# Nanobody substitutions against a DUF4911 domain-containing protein

The target was a DUF4911 domain-containing protein from Synergistales.

Target sequence: MGKMLQRDDLMMLPKKGFCKLLLSVPEPEIFYLSAIIDGYDNLGYIRKEDAPQDHVWVYFPLDMVSDVYEVLTLLKSEIDDLETVGELILMEE

Starting nanobody (numbered sequentially along the chain): QWQLVESGGGLVQAGGSLRLSCTASGFTFSLHLMGWYRQTAGNEREWVAFIFNDGSTLYADSVKGRFTISRDNAKNTVYLQMNSLKPEDTAVYYCAAWRFDIRDPSTYWGQGTPVTVSS

Predicted starting complex, target first:
Amino acid sequence: MGKMLQRDDLMMLPKKGFCKLLLSVPEPEIFYLSAIIDGYDNLGYIRKEDAPQDHVWVYFPLDMVSDVYEVLTLLKSEIDDLETVGELILMEE
Amino acid sequence: QWQLVESGGGLVQAGGSLRLSCTASGFTFSLHLMGWYRQTAGNEREWVAFIFNDGSTLYADSVKGRFTISRDNAKNTVYLQMNSLKPEDTAVYYCAAWRFDIRDPSTYWGQGTPVTVSS
């Protein structure tokens, strides 16, 4: 038995925890991706760090995850190869 | 066809323990975040505990130190061990899971399992 899916990611996500997510994105598009993410107040930020070529990390508070995914969905229409990779990772502390 | 099925609820005396289970089946996509919420009559659901696929956890302050969330990925099951139960822990407990896919991000809920903690 299952229930009809509801898009209600704003429903009581914890105001606690900071996350990161690996993105697959062509190197030439990373600057644009970063500029868009930085353009949203308090959404998150992009860092290369240890990411492989054609990948970056996006960092954001857990309670922003729905907004981050909404922005990424919009960016998917502009950056064909944009994908999320692997798991949502909770940062220490 | 997908399902989240909770079990383990019931009646327990204050100070007692109870273990809830939530099994995910029928999904063809990853569920990277799973957790527990609870709801009392006339109130909104409140989060209780979350667990990430790598085993990292978050707890609401009201349950920290008394409740432990864990997962068994081989069984697609998440557990909530509830110790030192208080009457204020009485609620319907819901399992929740999140799909992280930029094409179709979604939240999934179980049907709930009632827990009553009596004095």

All structures and binding outcomes here were computed, and none was measured experimentally.

## Trial 1: F52P

Engineered into the starting design, F52P sharply loosened predicted binding. In CDR2, F52 had rested against target C19, L62, L88 and L90, and the variant could not be placed reliably. Proline probably left this hydrophobic patch uncovered and may have distorted the backbone. The starting design remained the template, meaning the best sequence so far.

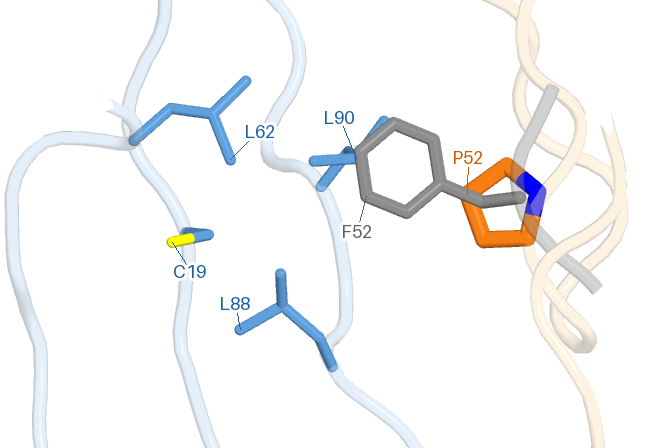
F52P beside target C19, L62, L88 and L90, with the old side chain gray, the new one orange and target residues blue. The close-ups each come from a single predicted structure, whose polar contacts are dashed; some don't hold up in repeat predictions, and the text doesn't count them.

## Trial 2: L58W/S106Y

The L58W/S106Y variant showed greatly reduced predicted binding and was dropped. L58 in CDR2 had contacted target K16, G17 and L90, while S106 in CDR3 only grazed target L5. No dependable complex emerged. Either large ring could have crowded the interface, but their effects were not separated.

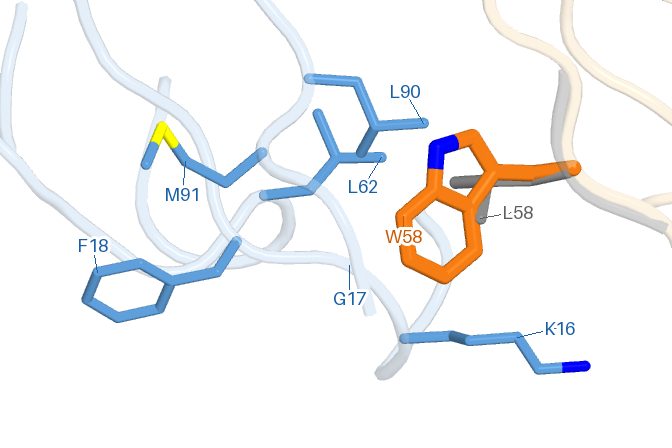
L58W overlaid on the earlier pose, near target K16, G17, L62 and L90.

## Trial 3: F52W/P105A

With F52W/P105A, modelled binding weakened severely, and the template was retained. The pair enlarged the ring facing target C19, L62, L88 and L90 and removed a CDR3 proline that skimmed target Y69. The binder's placement became uncertain, perhaps because tryptophan was too bulky, although a contribution from P105A could not be excluded.

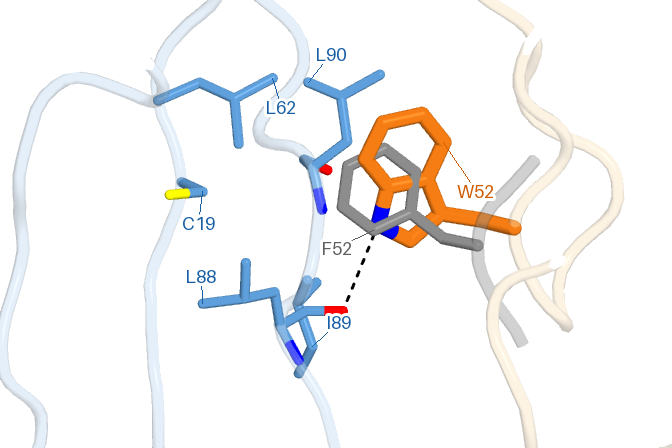
F52W beside target C19, L62, L88, I89 and L90.

## Trial 4: F52V

The sequence containing F52V was predicted to bind far more loosely and was discarded. Valine is hydrophobic, yet it gave no convincing complex. Together with the proline result, this suggested that the patch around target L62, L88 and L90 needed the reach and broad face of phenylalanine.

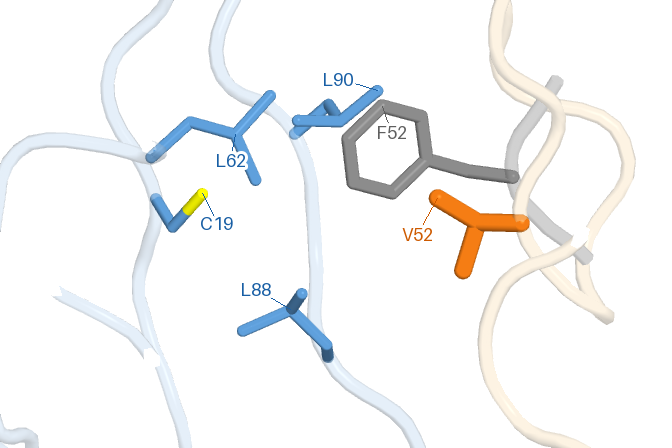
F52V beside target C19, L62, L88 and L90.

## Trial 5: I102L/D104E

When I102L/D104E was introduced, predicted binding improved, and this became the template. In CDR3, L102 kept isoleucine's contacts with target Y69, L72, E83 and T84 and its backbone hydrogen bond to T73, while exchanging target K76 for L82. Neither acidic residue at binder position 104 engaged the target steadily. Leucine's branching may have fitted better, but neither substitution was tested alone.

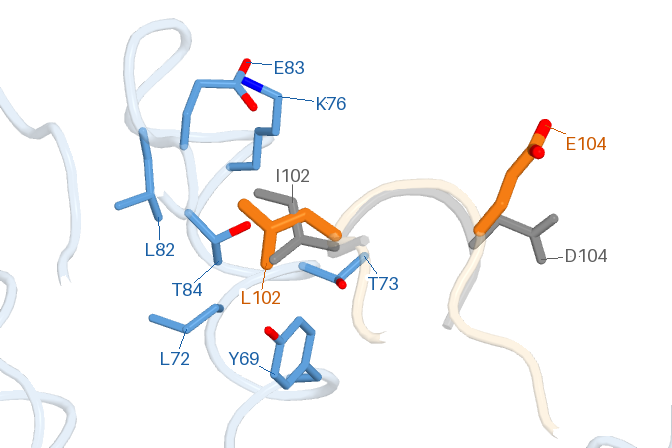
I102L/D104E with target Y69, L72, T73, K76, L82, E83 and T84.

## Trial 6: L102D/P105A

Built into the template, L102D/P105A drastically loosened computed binding and was rejected. Binder P105 had no stable target contact in this template, whereas L102 lay against target Y69, L72 and L82. Placing a carboxylate there, close to target E83, plausibly explained why no reliable complex formed, though losing proline might also have relaxed the loop.

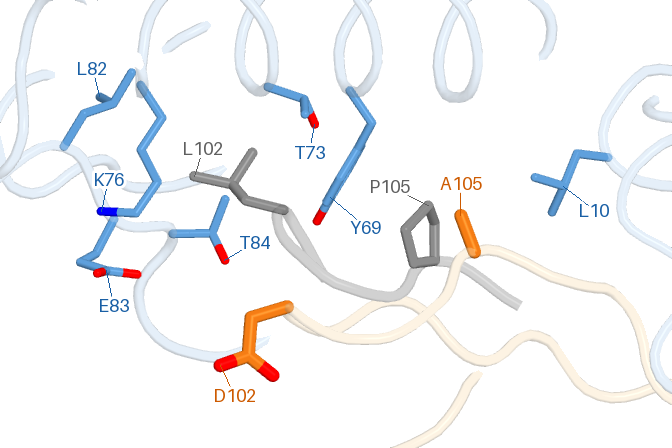
L102D/P105A overlaid on the earlier pose, near target Y69, L82, E83 and T84.

## Trial 7: H32W/F100Y

The H32W/F100Y variant showed much weaker predicted binding and was set aside. H32 in CDR1 had touched target E87. F100 in CDR3 had nestled among target V65, Y69 and L88, with a backbone hydrogen bond to Y69. A buried tyrosine hydroxyl or an oversized tryptophan could each have left the variant without a trustworthy fit.

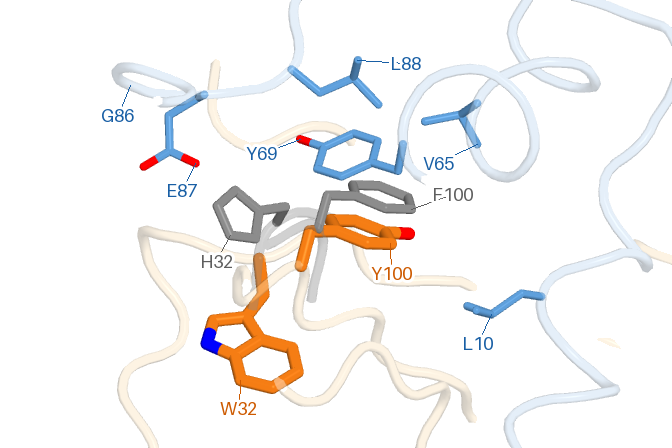
H32W/F100Y overlaid on the earlier pose, near target V65, Y69, E87 and L88.

## Trial 8: L102S

With L102S, predicted binding fell steeply, so leucine stayed. The variant had no well-defined position on the target. Small, polar serine probably could not replace leucine's packing against target Y69, L72 and L82, and the loss here required neither an added charge nor a second substitution.

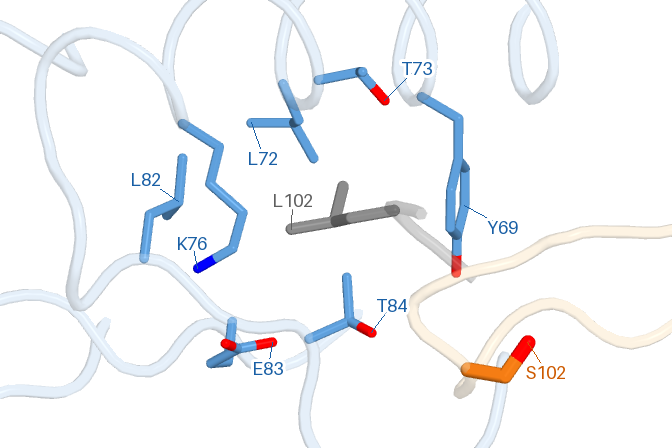
L102S overlaid on the earlier pose, near target Y69, L72, T73 and L82.

## Trial 9: T57L

The sequence containing T57L was modelled as binding more loosely and was not kept. Threonine and leucine at this CDR2 position both merely brushed target L90, so the contacts did not explain the decline.

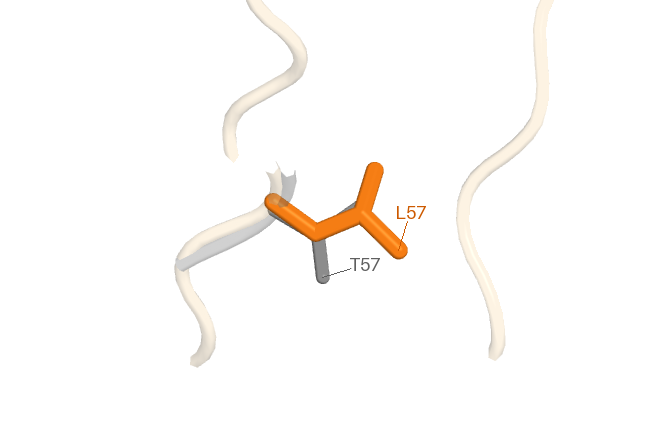
T57L, with no target residue close enough to draw.

## Trial 10: N53T

Once N53T was introduced, computed binding improved, and the variant became the template. This CDR2 residue gave up its hydrogen bond to target E87 but still leaned against it. Elsewhere, binder L33 gained contact with target L88, and binder W98 with target D9 and M12, while binder L102 lost its backbone hydrogen bond to target T73. Broader packing may have outweighed the lost bonds.

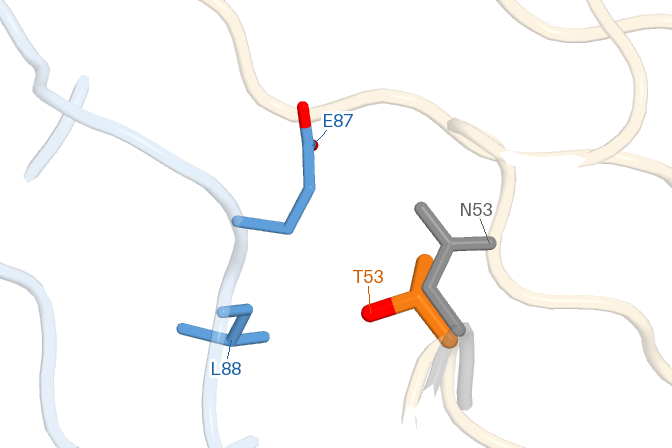
N53T beside target E87 and L88.

## Trial 11: F50V/L102F

Engineered into the template, F50V/L102F greatly loosened predicted binding and was dropped. F50 in CDR2 had covered target L13 and P14, and binder L102 had met target Y69, L72, K76 and T84. No credible arrangement was found for the variant. Valine may have left a gap, phenylalanine may have overfilled its site, or both.

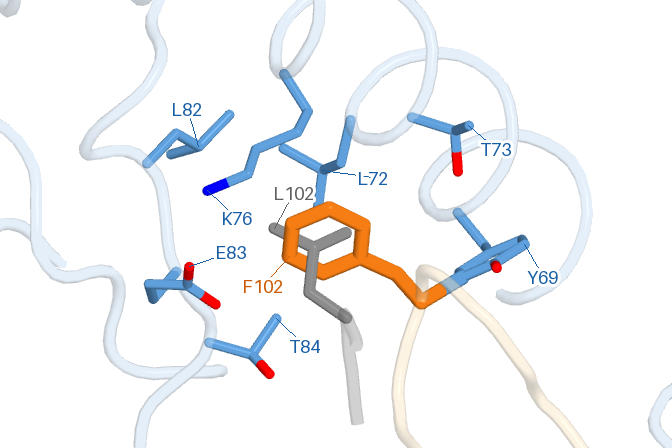
L102F beside target Y69, L72, K76 and T84.

## Trial 12: S56V

The S56V variant showed reduced predicted binding, so serine was retained. Both side chains touched target L90 from CDR2, but with valine, binder F52 lost target C19 and binder L58 lost target G17. The branched side chain may have nudged its neighbours out of position.

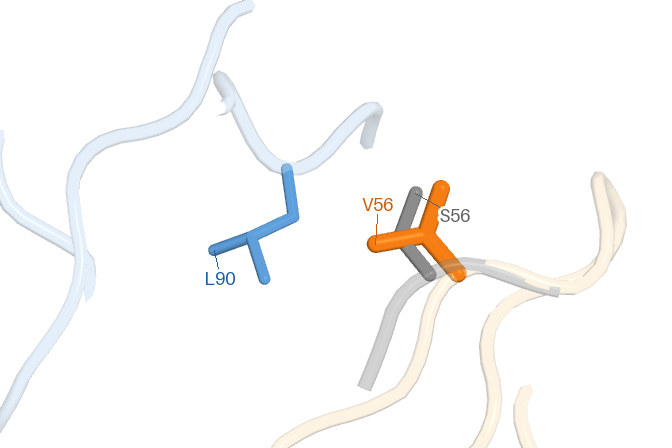
S56V beside target L90.

## Trial 13: R99Y

With R99Y, modelled binding held about steady, and the template was unchanged. R99 in CDR3 had formed a salt bridge with target E87, whereas tyrosine found no lasting partner. Binder L33 also lost contact with target L88. The salt bridge therefore appeared to contribute little overall.

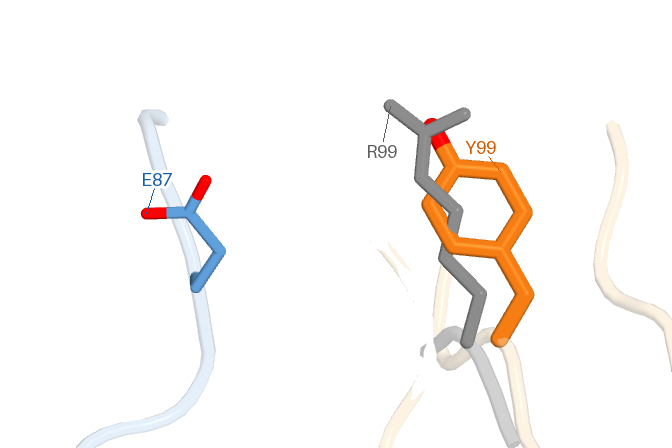
R99Y beside target E87.

## Trial 14: Y59F

The sequence containing Y59F was predicted to bind more tightly and became the template. This CDR2 residue bonded to target K16 through its backbone, so removing the hydroxyl preserved that hydrogen bond. Binder F50 gained target L62, and binder L102 recovered its backbone bond to target T73, although the binder's L33 and L102 lost target L88 and K76, respectively. The benefit was probably indirect.

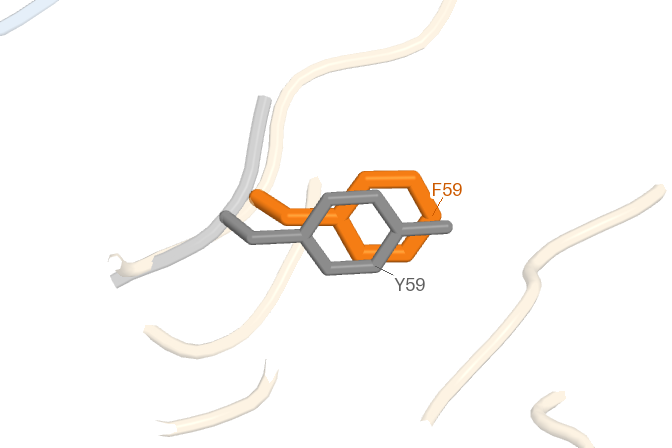
Y59F, with no target residue close enough to draw.

## Trial 15: L102S

When L102S was introduced into this newer template, predicted binding again weakened severely, and it was rejected. Leucine had contacted target Y69, L72, E83 and T84, and serine gave no reliable complex. The intervening CDR2 substitutions evidently did not compensate for losing this side chain.

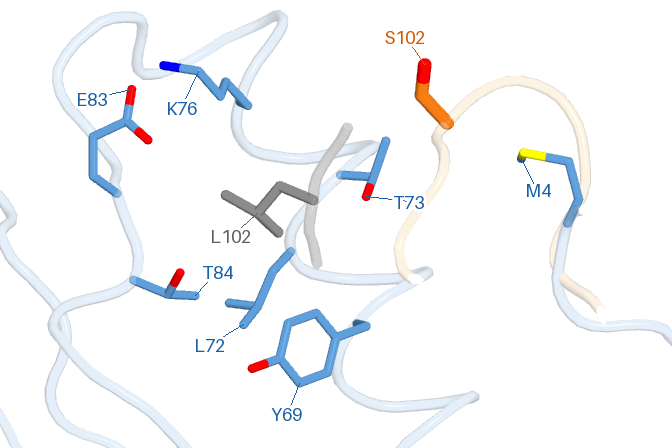
L102S overlaid on the earlier pose, near target Y69, L72, E83 and T84.

## Trial 16: T107F

Added to the template, T107F loosened computed binding and was discarded. Both residues lay against target D9 from CDR3. Binder L102 regained target K76 but lost its backbone bond to target T73, while binder F52 and L58 lost target L62 and G17, respectively. Accommodating the ring may have shifted the whole binder.

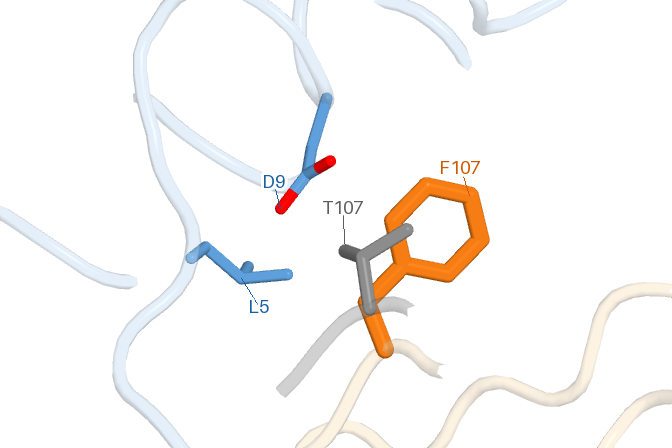
T107F beside target L5 and D9.

## Trial 17: L58Q

The L58Q variant showed far poorer predicted binding and was not carried forward. Binder L58 had spanned target K16, G17 and L90, and with glutamine the binding geometry became uncertain. Since the two residues are similar in size, the polar amide was the likely problem.

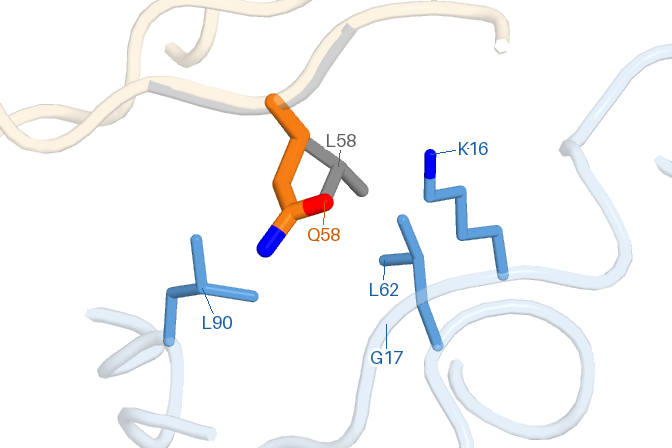
L58Q overlaid on the earlier pose, near target K16, G17, L62 and L90.

## Trial 18: P105G

With P105G, predicted binding stayed about the same, and the template kept proline. In this template, P105 rested against target M4 and L5. Glycine instead made a backbone-to-backbone hydrogen bond with target L5, which may have offset the lost packing.

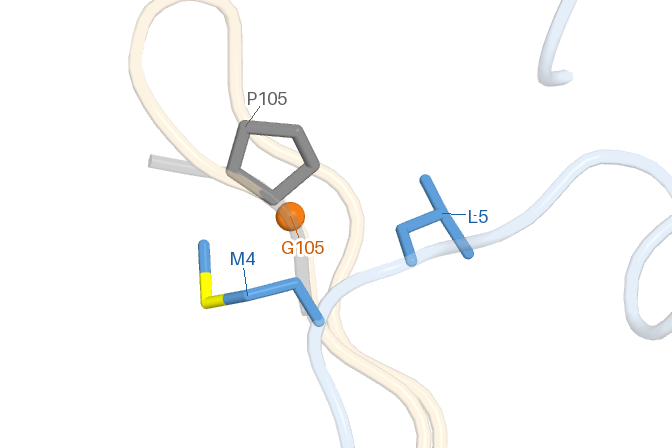
P105G beside target M4 and L5.

## Trial 19: D101E

The sequence containing D101E was computed to bind more loosely and was dropped. Both acidic side chains in CDR3 only grazed target Y69. Binder W2 gained contact with target G2, and binder R103 no longer sat near the like charge of target K76. Neither change accounted for the decline.

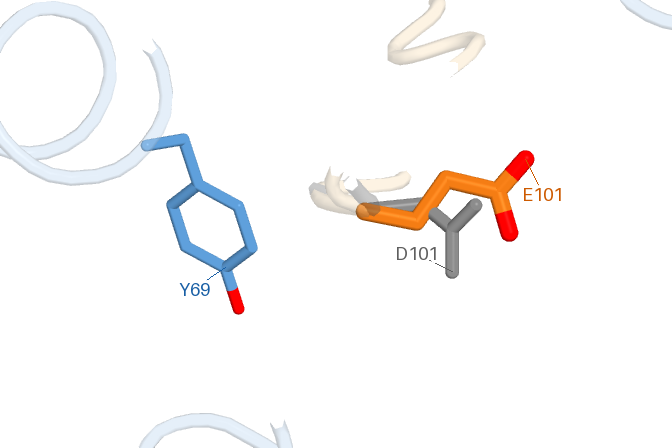
D101E beside target Y69.

## Final design: N53T/Y59F/I102L/D104E

The best design overall carried N53T/Y59F/I102L/D104E. Its predicted binding was far better than that of the starting design, and its interface was modelled with confidence.

Final sequence: QWQLVESGGGLVQAGGSLRLSCTASGFTFSLHLMGWYRQTAGNEREWVAFIFTDGSTLFADSVKGRFTISRDNAKNTVYLQMNSLKPEDTAVYYCAAWRFDLREPSTYWGQGTPVTVSS

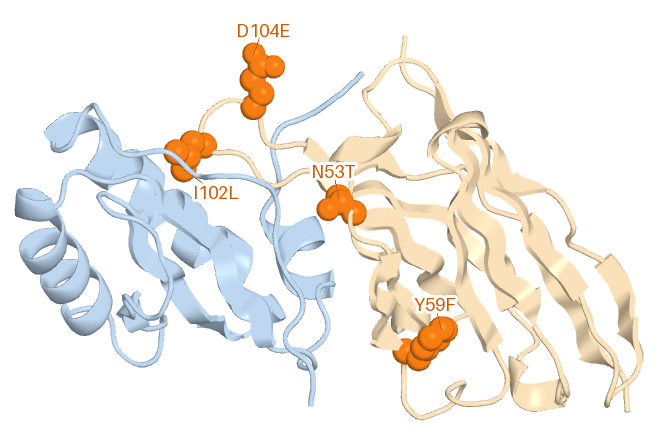
The final complex, with the target pale blue, the binder pale orange and side chains that differ from the start as orange spheres.

## What the target wanted from a binder

The predictions favored hydrophobic side chains of closely matched size: phenylalanine at binder position 52 against target L62, L88 and L90, leucine at 58 against target K16, G17 and L90, and leucine at 102 against target Y69 and L72, where isoleucine also fitted. Binder F50 and F100 added aromatic packing around target L13, although neither was changed alone. In the framework, binder Y37, D61 and W109 made untested polar contacts with target M12, K16 and D9, respectively.

Around this core, the predictions preferred modest changes, namely threonine at binder position 53 and phenylalanine at 59. The hydrogen bond and salt bridge to target E87 each appeared dispensable, as did the ring of binder P105.

The predictions most strongly disfavored shrinking binder F52 or making L58 or L102 polar. Larger side chains at binder positions 56, 57, 101 and 107 also lowered predicted binding. Bulkier aromatics at 32, 52, 58, 100, 102 and 106 fared badly, though each was tried only as part of a pair.